The target is a DUF3077 domain-containing protein from Pseudomonas. Its binding site is mostly helical, with nonpolar and aromatic side chains interspersed among charged ones.

Target sequence: MTVVAGVRSWCVKPGEALEHASTLLYYSKKLAMEAAMDVRGEQYAWAAHYLCEMGKAVVDDLTQAMTPSS

We start from this three-helix minibinder of 88 residues: VSLEEAREALEKAEKDYEEARKSGKSPEDVKRYLAITPSKLLSGSKEGLKALSESPEARKEGLPEALERVMKVADEAEEILRKIIKRS

In silico complex, binder last:
């Protein structure tokens, strides 16, 4: 079955991977907004930072899987 | 799996927040520092998504709408992060 955290060479539906990335980046956006509104919001900024990295990793894995240029 | 990834990110953020608090760095400096890298990552992700949306593979899979949604979310997140960078 699809392993969302491991968007690689095995069985993955691209639309599901894109929805996973969209969800991670959506939460990153919400936490970044909380960080912007709260003077003491650095913990929200830390979480947004890590969720953004995770979302990017999913996008990169999908892009590589769908464009085998390497 | 995405729920576990979000939980792991929040747990790591809490640990790093506690370390940063002990270091004495100002909250504004920490927030600005943390916003720079993801702002750049989101810009690169949008370029990758755009290239993918123009590819035959994405069109065959019926992905252009999903790609546009992800690019929109990435753009919105980048804008918020840029505001954090500008706030002193």

Every structure and outcome here is a computer prediction, and none comes from a measurement. Replacements are always in the binder, and each design is built on, and compared with, the best so far, which we call the working design.

Problem: S45, in binder helix 2, only grazes target K56 and V59. Would S45W make predicted binding worse or better?

Solution: Worse, by prediction, and the binder finds no reliable placement. Tryptophan may be too bulky for the space that serine occupies.

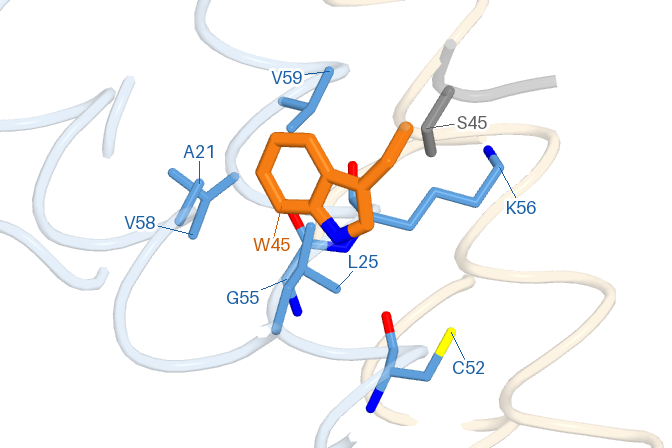
S45W, laid onto the earlier pose near target L25, C52, K56 and V59, with the old side chain gray, the new one orange and target residues blue. These views use one predicted model apiece and draw its polar contacts as dashes; the text counts only contacts that most of the models share.

Problem: P27, in a binder loop, rests against target E42, while L52 in helix 2 meets target M66. Would P27W with L52Y strengthen the modelled grip?

Solution: No, the modelled grip weakens, and the binding arrangement becomes uncertain. Either large ring could crowd its neighbours, but we cannot separate their effects.

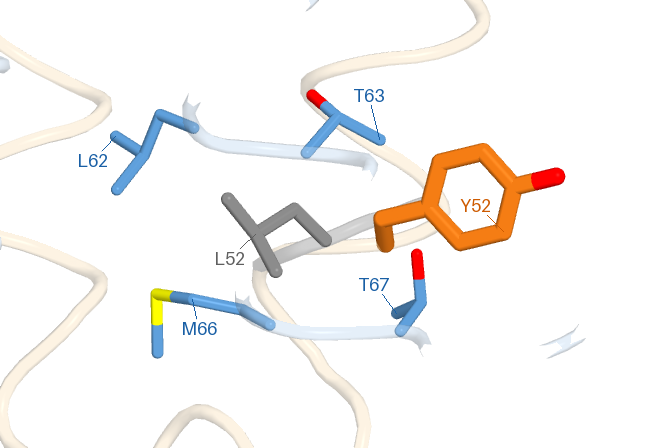
L52Y, superimposed on the earlier pose beside target L62, T63, M66 and T67.

Problem: In binder helix 3, E76 forms a salt bridge with target K29, and A77 lies against the same lysine. Say whether E76K with A77S raises predicted binding.

Solution: It doesn't; predicted binding falls, and no clear complex emerges. A likely cause is that the charge reversal turns attraction into repulsion, although serine also supports a helix less well than alanine.

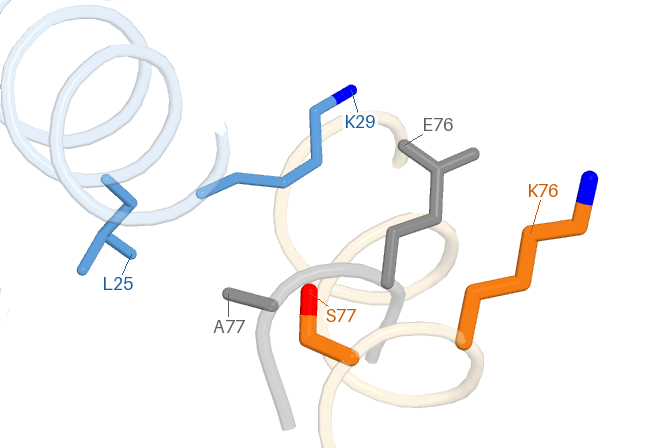
E76K and A77S, placed on the earlier pose with target L25 and K29.

Problem: L34 in binder helix 2 contacts target A45, W46 and H49, and L81 in helix 3 contacts target A32. What is the net effect of L34W with L81M?

Solution: A net gain in predicted binding, so this becomes the working design. Both new side chains keep the same partners. Tryptophan may cover the aromatic patch more fully, and flexible methionine may settle more comfortably against the alanine, but neither is tested alone.

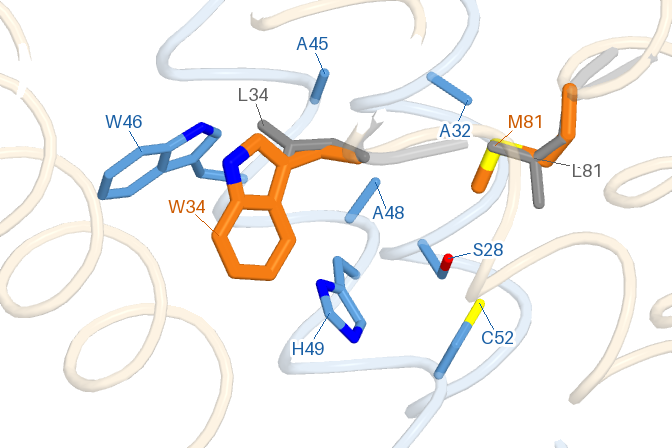
L34W and L81M with target A32, A45, W46 and H49.

Problem: S2 in binder helix 1 has no lasting contact with the target, whereas A77 leans on target K29. Evaluate S2D with A77P against the working design.

Solution: It probably underperforms by a wide margin, and its position on the target is unresolved. Proline lacks the backbone hydrogen that a helix needs for hydrogen bonding, so distortion of helix 3 is the leading suspect.

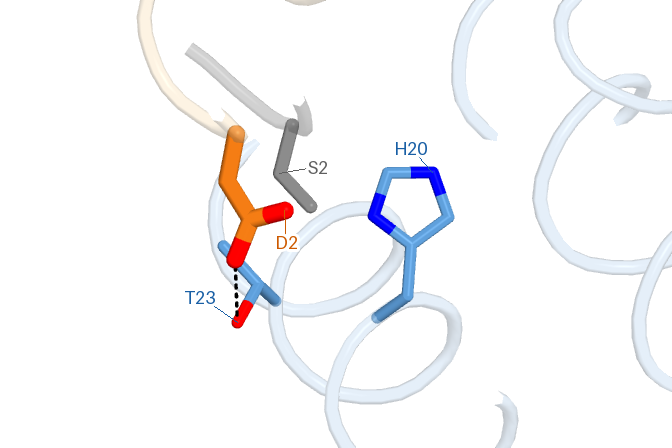
S2D near target H20 and T23.

Problem: L3 in binder helix 1 has no consistent target partner, while L63 in helix 3 sits against target P14, L18 and M66. Would L3F with L63P make predicted binding worse or better?

Solution: Far worse in the prediction, with no dependable docking. Proline plausibly both removes leucine's nonpolar packing and disturbs the helix, though the phenylalanine's share is unknown.

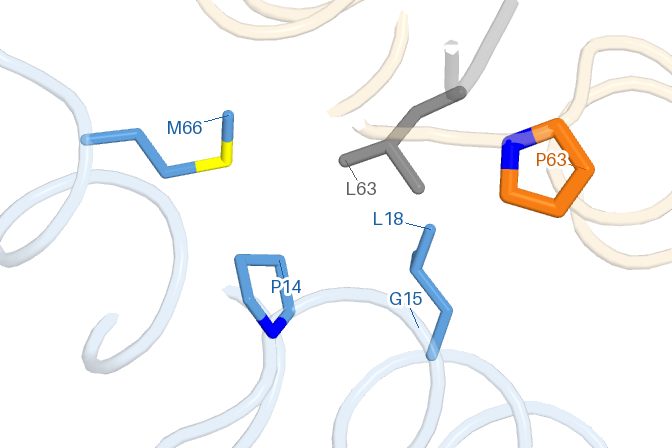
L63P, overlaid on the earlier pose among target P14, G15, L18 and M66.

Problem: A9 in binder helix 1 brushes target Y50 and L51, and E61, in a binder loop, touches target P14. Would A9E with E61R strengthen the modelled grip?

Solution: No, the modelled grip weakens sharply, leaving no trustworthy contacts to inspect. Glutamate may be too large and too charged for alanine's place, and the loop's charge reversal could also contribute.

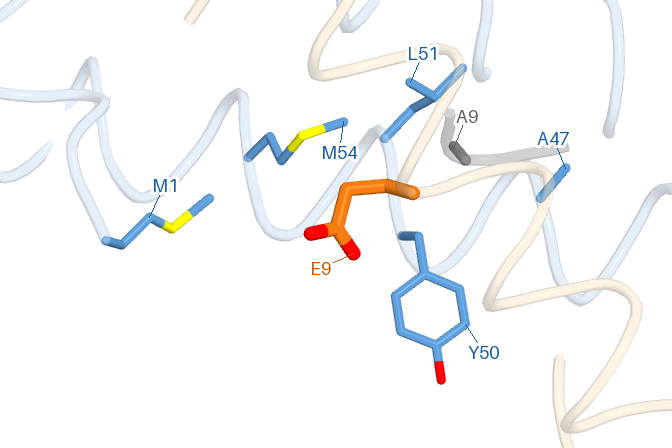
A9E beside target A47, Y50, L51 and M54.

Problem: V73 in binder helix 3 nestles against target L25 and Y26. Say whether V73D raises predicted binding.

Solution: It doesn't; it lowers predicted binding greatly, and the complex is poorly defined. With a single replacement, we know which position is responsible. Pressing a carboxylate against leucine and an aromatic ring probably strips away its water with little in return.

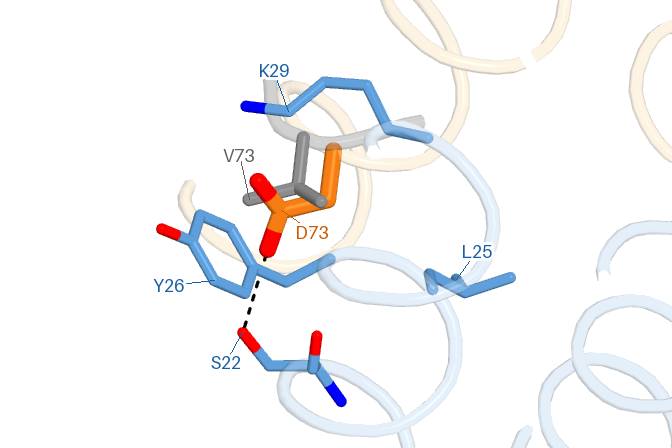
V73D with target S22, L25, Y26 and K29.

Problem: In the working design, loop residue P27 makes only glancing contact with target V39 and E42. What is the net effect of P27S?

Solution: Essentially none on predicted binding, so proline stays. The serine lies against target E42 and hydrogen bonds to it and to the backbone of target V39. Elsewhere, binder L10 gains contact with target W46 while binder V30 loses it, among other shifts. Such exchanges may cancel, and exposed hydrogen bonds often add little because water offers them too.

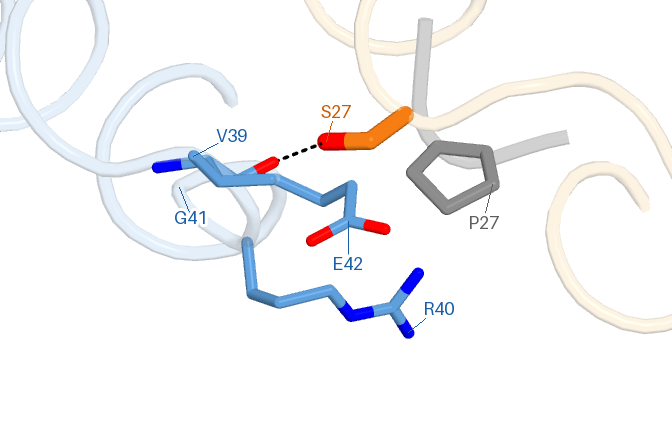
P27S alongside target V39, R40, G41 and E42.

Problem: E5 in binder helix 1 just reaches target M54, and R87 in helix 3 skims target A36. Evaluate E5L with R87Y against the working design.

Solution: It probably matches the working design, and neither replacement is kept. The leucine fits against target L24 and M54, while the tyrosine finds no regular partner. The contacts do not explain why the added packing brings no clear benefit.

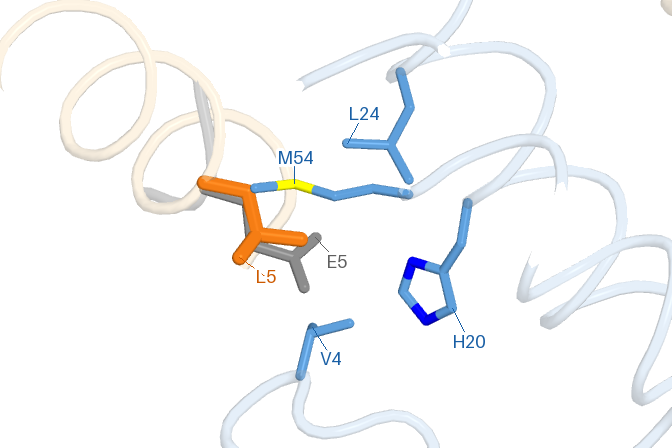
E5L with target V4, H20, L24 and M54.

Problem: L10 in binder helix 1 lightly touches target A47, and V30 in helix 2 presses on target E42 and W46. Would L10E with V30A make predicted binding worse or better?

Solution: Much worse, by prediction, and no convincing arrangement appears. Both replacements remove nonpolar surface, which could cost target contact or loosen the binder's own core.

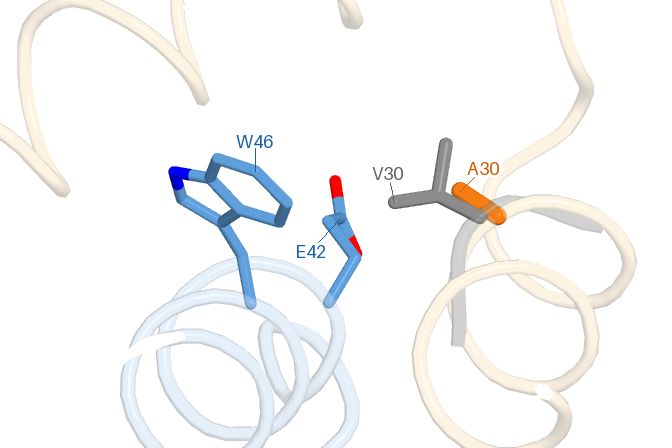
V30A next to target E42 and W46.

Problem: Binder E5 has only its marginal contact with target M54, while L67 in helix 3 rests on target L18. Would E5D with L67R strengthen the modelled grip?

Solution: No, the modelled grip is far weaker, and the binder cannot be placed with confidence. Aspartate merely shortens an acidic side chain, so the likelier cause is arginine bringing charge into a contact between leucines.

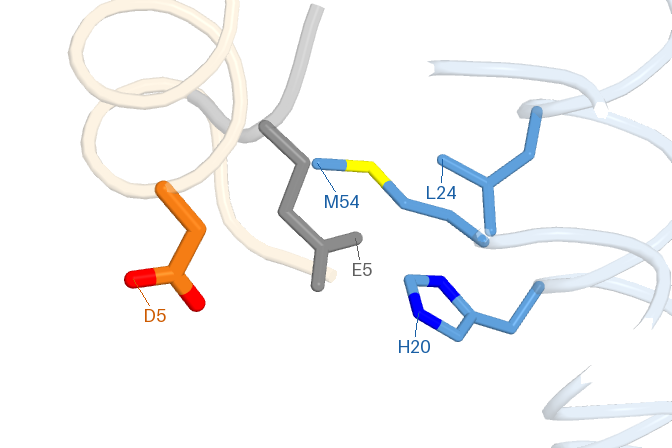
E5D, laid onto the earlier pose near target H20, L24 and M54.

Problem: Binder S45 sits at the fringe of target K56 and V59, and binder V73 lies against target L25 and Y26. Say whether S45D with V73N raises predicted binding.

Solution: It doesn't; predicted binding drops steeply, with no settled pose. The earlier aspartate at binder position 73 makes us suspect that even neutral polarity is unwelcome there, but S45D may share the blame.

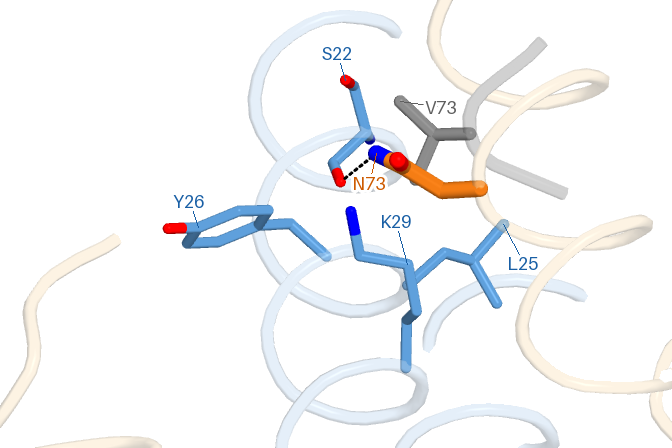
V73N among target S22, L25, Y26 and K29.

Problem: In binder helix 2, W34 covers target A45, W46 and H49, and P38 meets target H49 and C52. What is the net effect of W34Y with P38Y?

Solution: A net loss in predicted binding, with the new contacts uncertain. The first tyrosine offers less surface than tryptophan, and the second may be too large for proline's place.

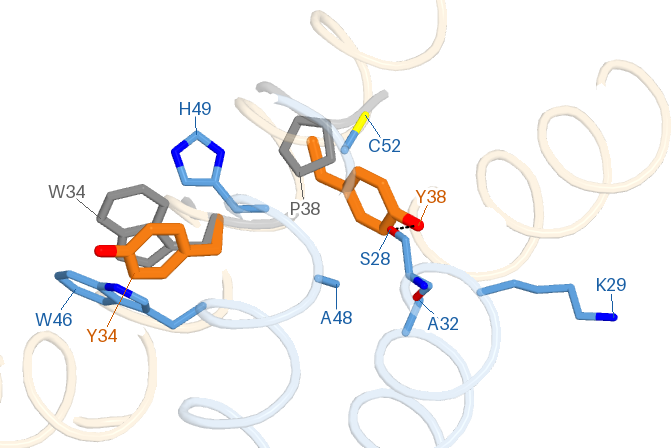
W34Y and P38Y with target W46, A48, H49 and C52.

Problem: L52 in binder helix 2 now touches target L62 and M66. Evaluate L52I against the working design.

Solution: It probably outperforms the working design, and takes its place. Isoleucine keeps both partners and adds target T63. Nearby, binder S55 gains a hydrogen bond to the backbone of target M66, and binder A66 meets target L18, while binder L63 loses touch with both. Moving the side chain's branch closer to the backbone seems to let this end of the interface settle differently.

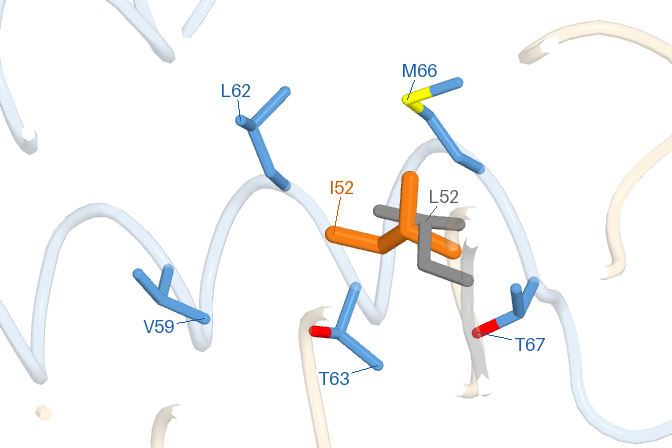
L52I beside target V59, L62, T63, M66 and T67.

Problem: Binder V73 still contacts target L25 and Y26. Would V73A make predicted binding worse or better?

Solution: Far worse, the prediction says, and the docking is unreliable. Alanine is nonpolar and favours helices, so the loss suggests that this position also needs enough bulk to fill the space.

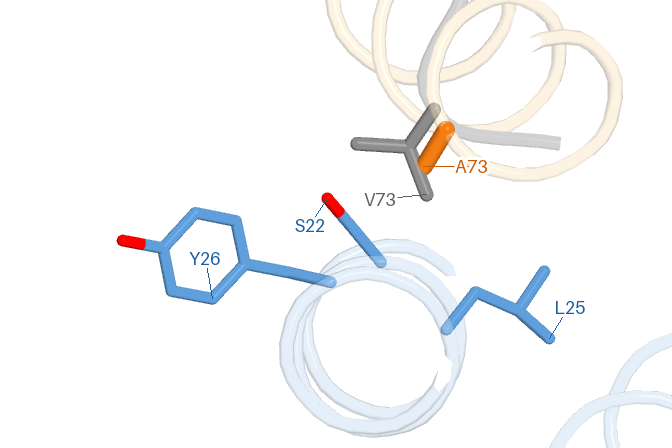
V73A with target S22, L25 and Y26.

Problem: Binder S45 remains in faint contact with target K56 and V59. Would S45T strengthen the modelled grip?

Solution: No, modelled binding stays roughly where it is, and we keep serine. Threonine does settle against target V59, and binder helix 1 gains contacts, but binder K31 loses its backbone partner at target D38 and its contact with target G41. These gains and losses may offset each other.

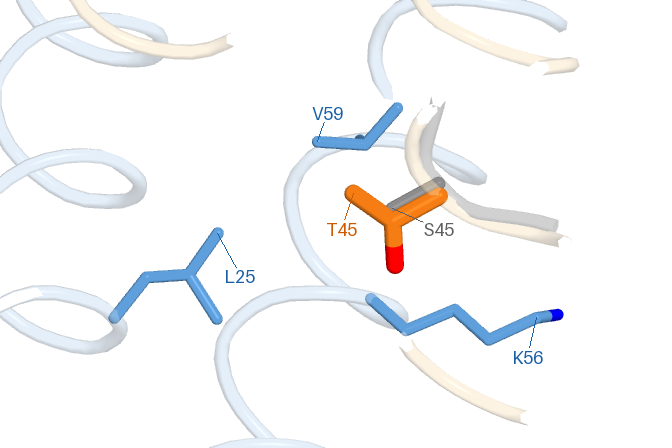
S45T near target L25, K56 and V59.

Problem: Consider again binder V73, seated against target L25 and Y26. Say whether V73R raises predicted binding.

Solution: It doesn't; it lowers predicted binding severely. Arginine still touches target Y26 and hydrogen bonds to both the backbone and side chain of target S22, but loses target L25. The new bonds apparently cannot make up for a compact nonpolar fit.

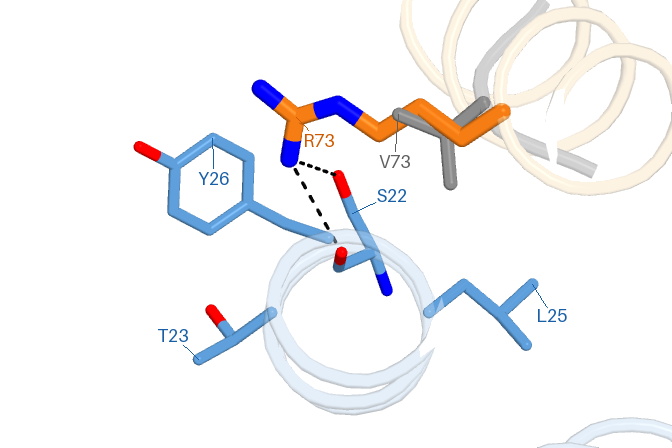
V73R with target S22, T23, L25 and Y26.

Problem: In binder helix 2, V30 now rests on target E42, and P38 on target H49 and C52. What is the net effect of V30F with P38D?

Solution: A large net gain in predicted binding, and both are carried forward. Phenylalanine lies against target E42 and W46, with its backbone hydrogen bonding to that glutamate. Aspartate keeps proline's partners and adds a hydrogen bond to target H49. Farther away, binder E5 engages target H20, L24 and M54, though binder T37 and I80 lose contact with target H49 and K29, respectively. Aromatic packing, new hydrogen bonds and removing a helical proline could all help, and we cannot divide the credit.

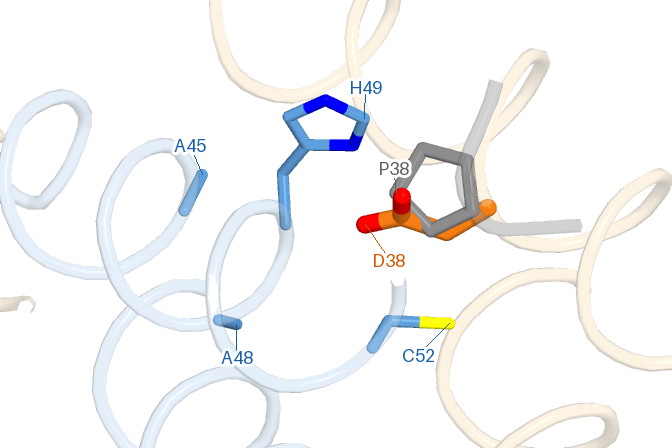
P38D beside target A45, A48, H49 and C52.

The best design overall carries V30F, L34W, P38D, L52I and L81M, and is predicted to bind far better than the starting design.

Final sequence: VSLEEAREALEKAEKDYEEARKSGKSPEDFKRYWAITDSKLLSGSKEGLKAISESPEARKEGLPEALERVMKVADEAEEIMRKIIKRS

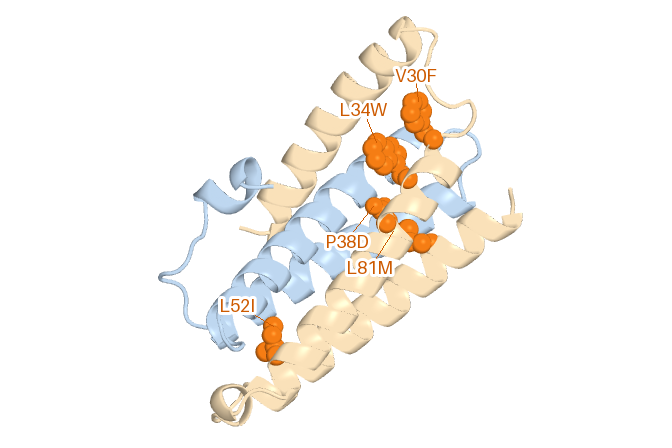
The whole final complex, with the target pale blue, the binder pale orange and the side chains that differ from the start as orange spheres.

What, then, does this target want from a binder? Along binder helix 2, the predictions favour large aromatics at 30 and 34 against target W46, and a small hydrogen-bonding side chain at 38 facing target H49, although each arrives as half of a pair. At binder position 52, they prefer isoleucine to leucine against target L62, T63 and M66.

Along binder helix 3, they favour valine at 73 against target L25 and Y26, where charge of either sign or a smaller side chain is very costly. With less certainty, they support keeping binder L63 and L67 by target P14 and L18, an acid at binder position 76 opposite target K29, and a nonpolar residue such as binder M81 against target A32.

Elsewhere in the binder, the predictions favour a small residue at 45, and paired replacements suggest keeping 9 and 10 nonpolar. They argue against introducing proline into helix 3, putting charge into nonpolar contacts, and trading close packing for extra hydrogen bonds.